# Side-chain swaps in a nanobody designed against a Hymenobacter dehydratase

The target was 4a-hydroxytetrahydrobiopterin dehydratase from Hymenobacter, or possibly one domain of it: MWLEQDNALTRSFRFKDFQTAFSFMTDVAEEAEYQEHHPWWSNEYNVVTFRLRTHDSGNSITAKDHQLAAAIDKLAEMYKATSA

The starting binder was a nanobody (VHH): EVQLVESGGGVVQPGGSLRLSCAASGFTVSSNTMYWYRQAAGIERELIASILSKGVTYYVDSVKGRFTISRDNSENTMYLQMNSLRAEDTGLYYCAKRNYIDGPLADLKDSFFYWGQGTLVTVSS

A model of the two together, with the target as the first chain:
């Protein structure tokens, strides 16, 4: 579930291992390039954390953030993520 | 027009092998991220393997070490080599390609991918 924190959509995912987390991140990177909208994110071992907002709109949450979040959720489900 | 046609399914004994093919048209397999899914009776389709556009592969634990995804640019075809088959591998196998649609993501459940028709794999003694 995405949370609104500090003008961003925030969510963390936990994967089985680092290789799975990295495969997920690589798949997300392809989606971000397609959508021309890139996340702030971090990865520590098997956990990936996102913060989504739109810089061009005064650092607010926009439809682009929701569109990327929906794709991230679908990809996370594909890679069997749990909430972190 | 994007089309995906799976083939190579059949009936096989436990411990046996099958090689599935996904013939593609309307795009180049080697420059696109592609997936294999399977669906057992009464269960949602599940991802079992992927090959990213740059060649990185991923396998779920239940098939890792037994299944190998590959592609052949000259035939524009993706493959799934399935070894050491088990009864729980029985199901309908689909290949899939990402569908990059501009616009609202509401109702994108089936539009997130282009799907083939599926090929049936039955593992029984």
């Amino acid at each position: 579930m995405w949370l609104e924190q500090d003008n961003a959509l925030t969510r963390s995912f936990r994967f089985k291992d680092f290789q799975t987390a990295f495969s997920f991140m690589t798949d997300v990177a392809e989606e971000a390039e397609y959508q021309e909208h890139h996340p702030w994110w971090s990865n520590e071992y098997n956990v990936v954390t996102f913060r989504l907002r739109t810089h061009d709109s005064g650092n607010s949450i926009t439809a682009k953030d929701h569109q990327l979040a929906a794709a991230i959720d679908k990809l996370a489900e594909m890679y069997k993520a749990t909430s972190a | 027009e994007v089309q995906l046609v799976e083939s190579g399914g059949g009936v096989v004994q436990p411990g046996g092998s099958l090689r599935l093919s996904c013939a593609a048209s309307g795009f180049t397999v080697s420059s696109n991220t592609m997936y294999w899914y399977r669906q057992a009776a009464g269960i949602e389709r599940e991802l079992i393997a992927s090959i990213l556009s740059k060649g990185v592969t991923y396998y779920v634990d239940s098939v890792k070490g037994r299944f190998t995804i590959s592609r052949d640019n000259s035939e524009n075809t993706m493959y799934l080599q399935m070894n050491s088959l088990r009864a729980e591998d029985t199901g309908l196998y689909y290949c899939a390609k990402r569908n990059y649609i501009d616009g609202p993501l509401a109702d994108l459940k089936d539009s997130f991918f282009y799907w083939g028709q599926g090929t049936l794999v039955t593992v029984s003694s």

The site was mostly helical. It combined an acidic patch (target D27, E30 and E31) with a more hydrophobic surface (target L75, M78 and Y79), and was contacted by all three binder CDR loops and part of the framework. Residues are numbered sequentially along each chain, not by an antibody scheme.

Nothing was measured in the laboratory: structures and outcomes alike were computed predictions. Each mutant was built on and compared with the baseline, the best design up to that point.

## T57->N + Y100->R + D102->E + F112->M

Predicted binding was weaker, and the starting design remained the baseline. In CDR3, Y100 had packed against target E31 and Y34, D102 had hydrogen-bonded to target Y34, and F112 had covered target K74, L75 and M78. T57 in CDR2 had only grazed target S23. Removing two aromatic rings may have cost packing, but the mutant could not be placed reliably.

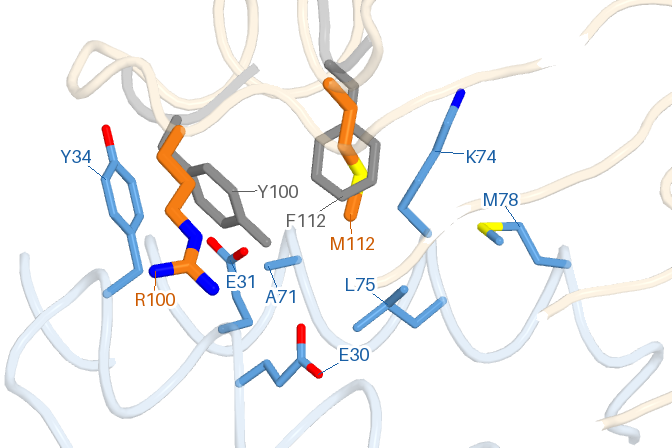
F112->M and Y100->R, with old side chains gray, new ones orange, and target residues including E31, Y34, L75 and M78 blue. The close-ups each come from a single predicted structure, whose polar contacts are dashed; the text follows the consensus of the predictions, so the two can differ.

## L52->A + S53->V + L105->P + F113->L

These swaps gave a large predicted gain and were all carried forward. In CDR2, V53 kept the backbone hydrogen bond to target E30 and replaced serine's side-chain bond with packing, while A52 gave up most of leucine's contact with target T26 and D27. In CDR3, P105 added target H66 to the existing packing against Q67 and A70, and L113 touched target M78 more lightly than phenylalanine had.

Framework residues L47 and K64 also gained contacts, with target Y79 and Q19 respectively. Proline may have stiffened the loop while smaller side chains let the binder settle differently, but no swap could be credited alone.

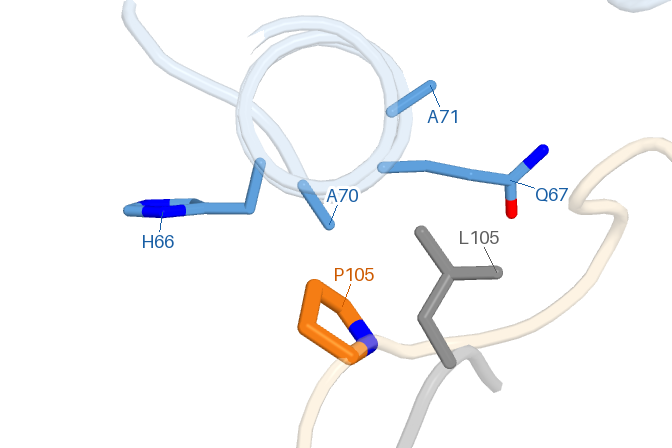
L105->P beside target H66, Q67, A70 and A71.

## D102->T

Predicted binding was essentially unchanged, so the swap was not kept. Aspartate and threonine both packed against target Y34, suggesting that this CDR3 position did not need a negative charge.

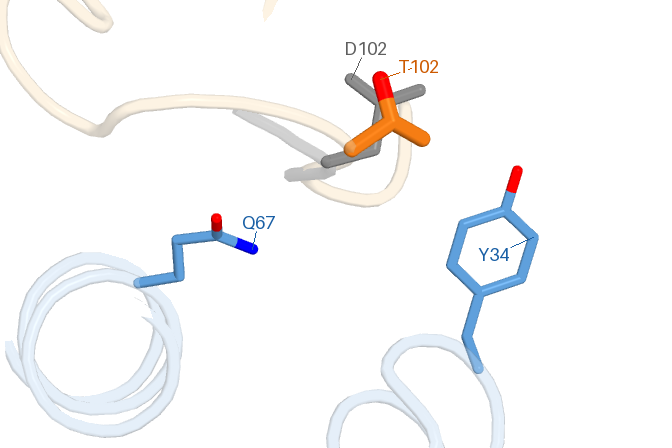
D102->T near target Y34 and Q67.

## Y35->T + R98->T + I101->F + G103->E

This mutant was far less likely to bind, by the model, and was discarded. Y35 in CDR1 had hydrogen-bonded to target D27, and R98 in CDR3 had formed salt bridges across the acidic patch. Binder I101 and G103 had made backbone hydrogen bonds with target E31 and Q67 respectively. No dependable complex emerged, although threonine was plausibly too short to replace either tyrosine or arginine.

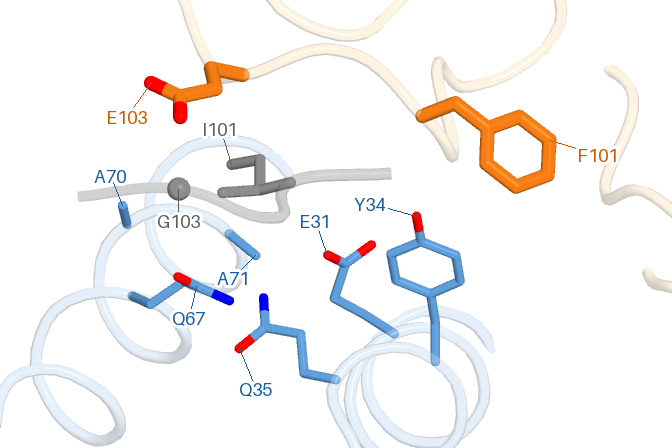
I101->F and G103->E laid onto the baseline pose, near target E31, Y34, Q67 and A71.

## V29->I + V53->S + R98->F + D102->T

There was no clear predicted gain or loss, and the baseline stood. Binder F98 lost arginine's salt bridges and instead packed against target A71, K74, L75 and M78, while binder F112 lost contact with the last two. Binder S53 regained its side-chain bond to target E30, T102 stayed against target Y34, and position 29 still made no lasting contact. New hydrophobic packing may have offset the lost charge pairs, though the accompanying swaps left this uncertain.

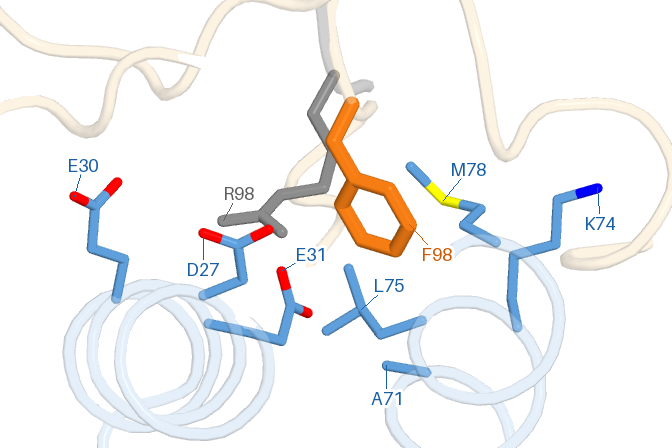
R98->F among target D27, E30, E31, L75 and M78.

## Y35->R + A52->N + V56->L + I101->L

A large predicted loss ruled out this combination. Binder Y35 had engaged target D27 and M78, and I101 had packed against target Q67 and A71, whereas A52 and V56 had made only glancing contacts. Losing the tyrosine was a plausible cause, even with a positive replacement near an aspartate, but the new structure was too uncertain to tell.

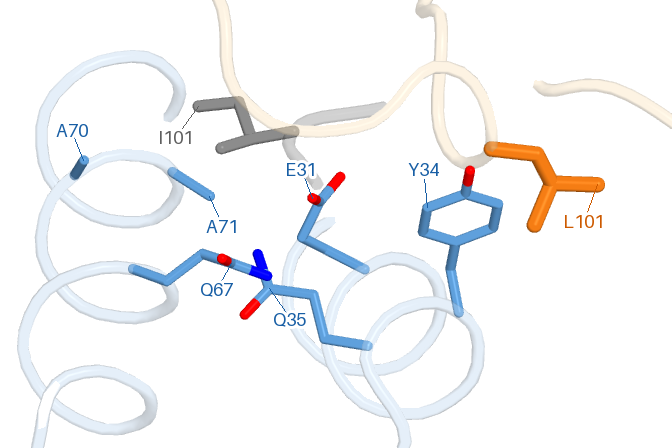
I101->L laid onto the baseline pose, near target E31, Q67 and A71.

## I101->F

The mutant was about as likely to bind, by the model, and I101 was retained. Isoleucine's backbone bond to target E31 and packing against Q67 and A71 gave way to a backbone bond to target Q67, while binder F112 picked up target A71. This tolerance suggested that I101->F alone did not explain the earlier loss in combination.

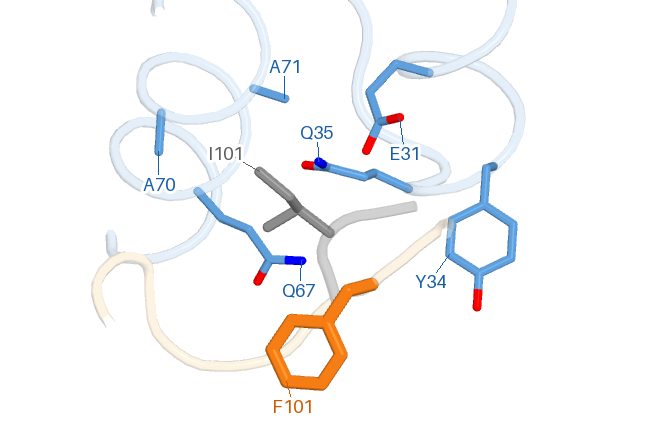
I101->F beside target E31, Y34, Q67 and A71.

## Y35->F + A52->R + V53->Y + P105->T

Predicted binding became much weaker, and none of the swaps was kept. Binder R52 made a salt bridge to target D27 and hydrogen bonds to target S23 and Y79. However, binder positions 35 and 98 lost their own bonds to that aspartate, Y53 lost the backbone bond to target E30, and T105 no longer held steady contact. The new arginine apparently could not make up for these losses.

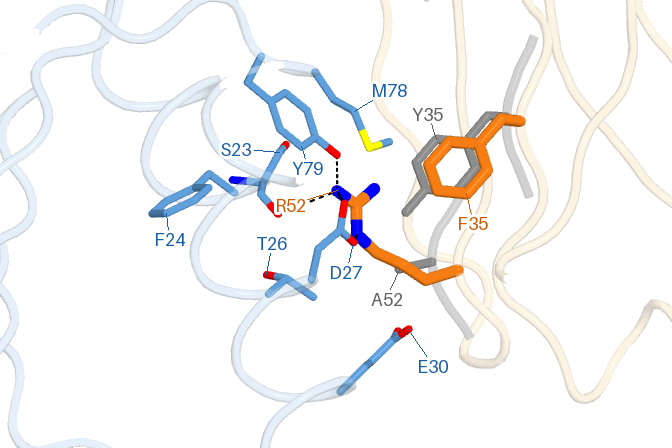
A52->R and Y35->F around target S23, D27, M78 and Y79.

## F112->H

This single swap caused a large predicted loss, so F112 stayed. Phenylalanine had spanned target K74, L75 and M78, whereas histidine reached only K74. The smaller, more polar ring was probably a poor partner for the leucine and methionine on this helix.

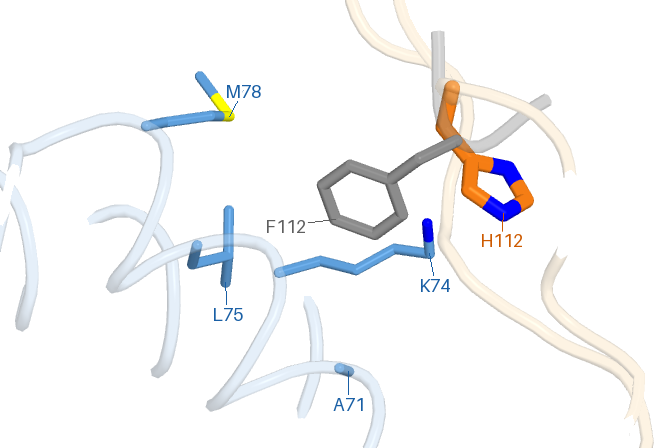
F112->H facing target A71, K74, L75 and M78.

## R98->Q

By the model, this mutant was much less likely to bind, and it was set aside. Arginine's salt bridges to target D27, E30 and E31 and its packing against L75 shrank to a hydrogen bond with target E31. Glutamine offered neither arginine's charge nor the broad hydrophobic contact seen with F98, which may explain why it fared worse than both.

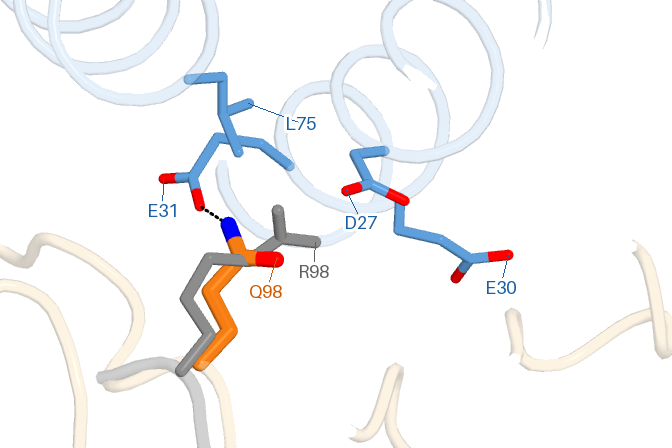
R98->Q beside target D27, E30, E31 and L75.

## T33->S + A52->L + I101->L + P105->F

Predicted binding was far weaker, leaving the baseline in place. T33 in CDR1 had hydrogen-bonded to target E30, which binder A52 had brushed, and binder I101 and P105 had lain along the target stretch from H66 to A71. A bulky ring in place of proline may have disturbed CDR3, but without a trustworthy pose the cause remained unresolved.

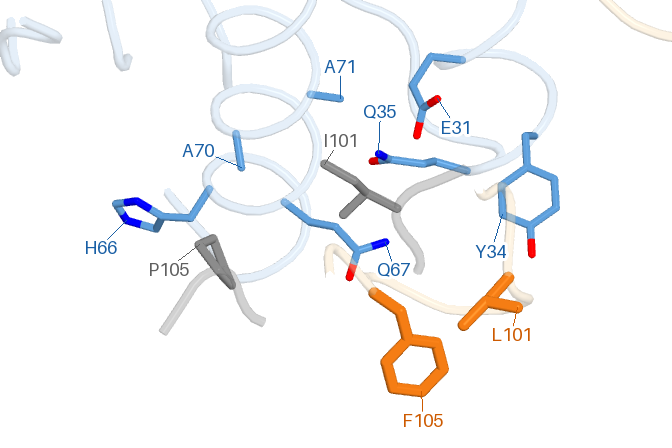
I101->L and P105->F laid onto the baseline pose, near target H66, Q67, A70 and A71.

## Y35->F

The predicted loss was large, and tyrosine was retained. Phenylalanine still packed against target M78 but lacked the hydroxyl that had bonded to target D27. Salt bridges from binder R98 to target D27 and from binder E46 to target K80 also disappeared. The hydroxyl therefore seemed to support a wider polar network, and its removal may have contributed to the earlier losses involving position 35.

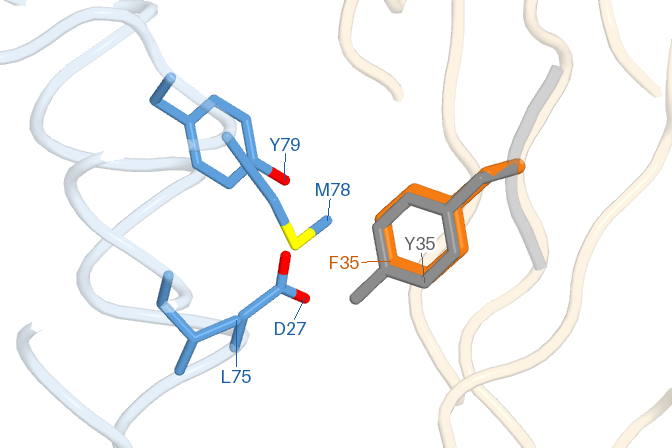
Y35->F near target D27, L75, M78 and Y79.

## S50->I + V53->Y + L108->A + F112->V

These swaps made predicted binding much weaker and were dropped. In CDR2, S50 had hydrogen-bonded to target Y79 and V53 had engaged target E30. In CDR3, L108 had rested on target A70 and F112 on the hydrophobic surface. The mutant's placement was unreliable, but losing a hydroxyl and shrinking two nonpolar side chains could both have mattered.

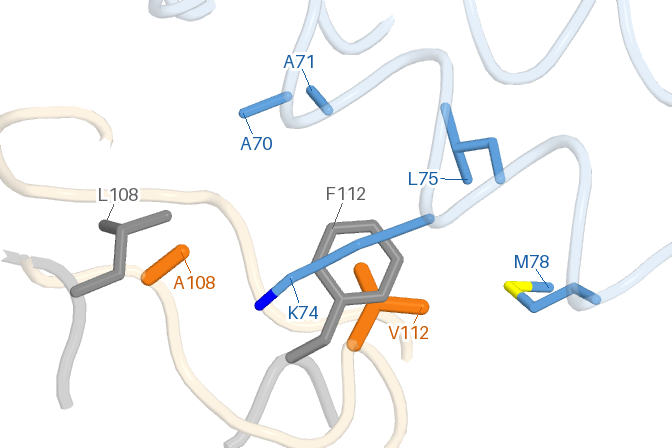
F112->V and L108->A by target A70, A71, K74, L75 and M78.

## K109->I

Predicted binding was stronger, and this mutant became the baseline. In CDR3, lysine had made no stable contact, whereas isoleucine lightly touched target K74. Binder F112 gained target A71, although R98 lost target L75 and I101 lost target E31 and A71. Removing a positive charge near the target lysine may have eased repulsion, but the contacts alone did not explain the gain.

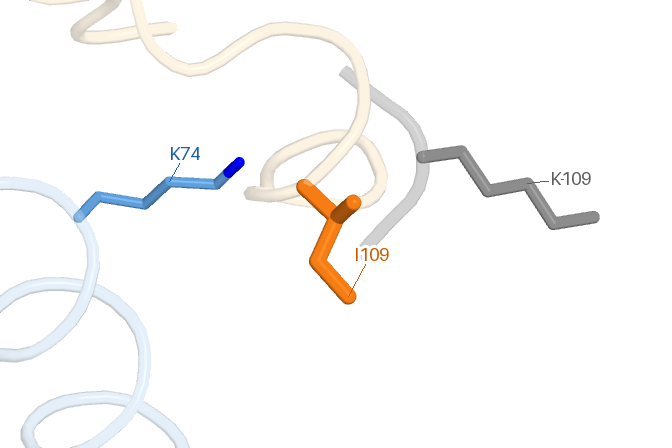
K109->I beside target K74, with the previous binder laid onto the new pose.

## T57->I

The swap brought a predicted gain and was carried forward. Threonine had lacked any lasting contact, while isoleucine grazed target S23, and binder P105 now packed against target Q67. Such small changes did not clearly account for the result, and an indirect effect on the shape of CDR2 was possible.

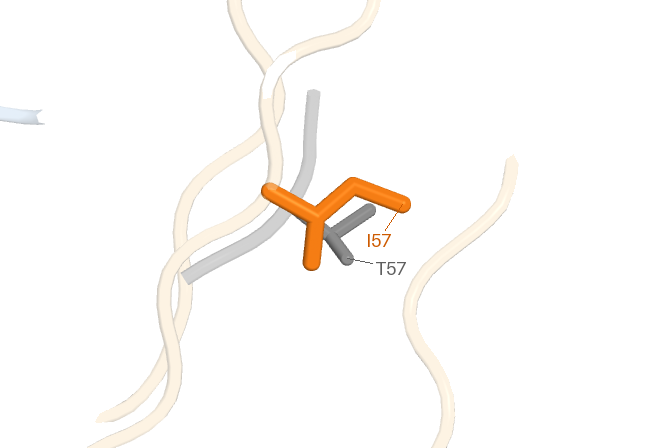
T57->I, with no target residue close enough to be drawn.

## Y35->D

The mutant was far less likely to bind, by the model, and was not adopted. Tyrosine had hydrogen-bonded to target D27 and packed against both D27 and M78. No reliable arrangement was found with aspartate, which removed the ring and probably brought a repelling charge to the acidic patch.

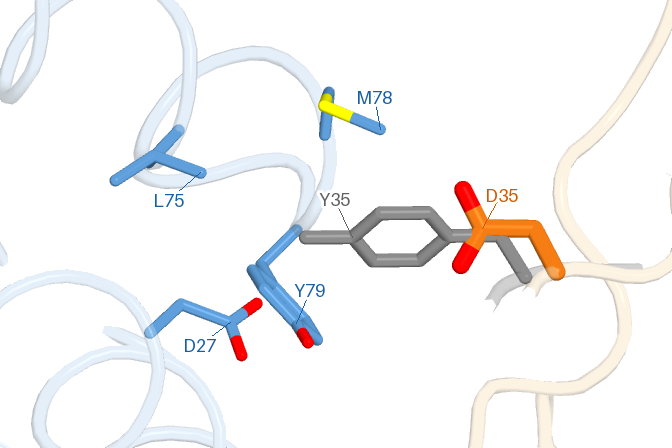
Y35->D near target D27, L75, M78 and Y79.

## L52->A + S53->V + T57->I + L105->P + K109->I + F113->L

The best design carried these six swaps, and its predicted binding was far stronger than that of the start, with a confidently modelled interface.

Its sequence was: EVQLVESGGGVVQPGGSLRLSCAASGFTVSSNTMYWYRQAAGIERELIASIAVKGVIYYVDSVKGRFTISRDNSENTMYLQMNSLRAEDTGLYYCAKRNYIDGPPADLIDSFLYWGQGTLVTVSS

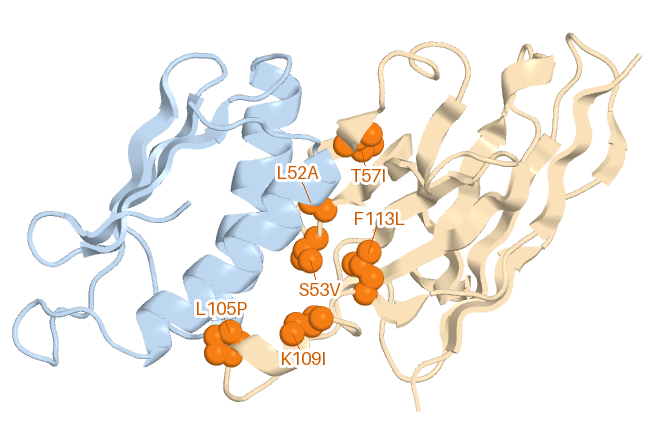
The whole final complex, with the target pale blue, the binder pale orange and side chains that differ from the start as orange spheres.

## What the target wants from a binder

The predictions favored three binder anchors: a tyrosine at 35 to bond with target D27 while packing against M78, an arginine at 98 to pair with the acidic patch, and a phenylalanine at 112 to cover target K74, L75 and M78. Phenylalanine at 98 was tolerated, though tested only alongside other swaps. Around these anchors, binder T33 and S50 supplied hydrogen bonds to target E30 and Y79.

Predicted gains came from nonpolar residues elsewhere in the binder: isoleucine at 57 and at 109, and A52, V53, P105 and L113 as a group. Positions 101 and 102 accepted the single swaps tried. The predictions argued against removing the hydroxyl or adding an acid at 35, a neutral polar residue such as glutamine at 98, and a polar ring at 112.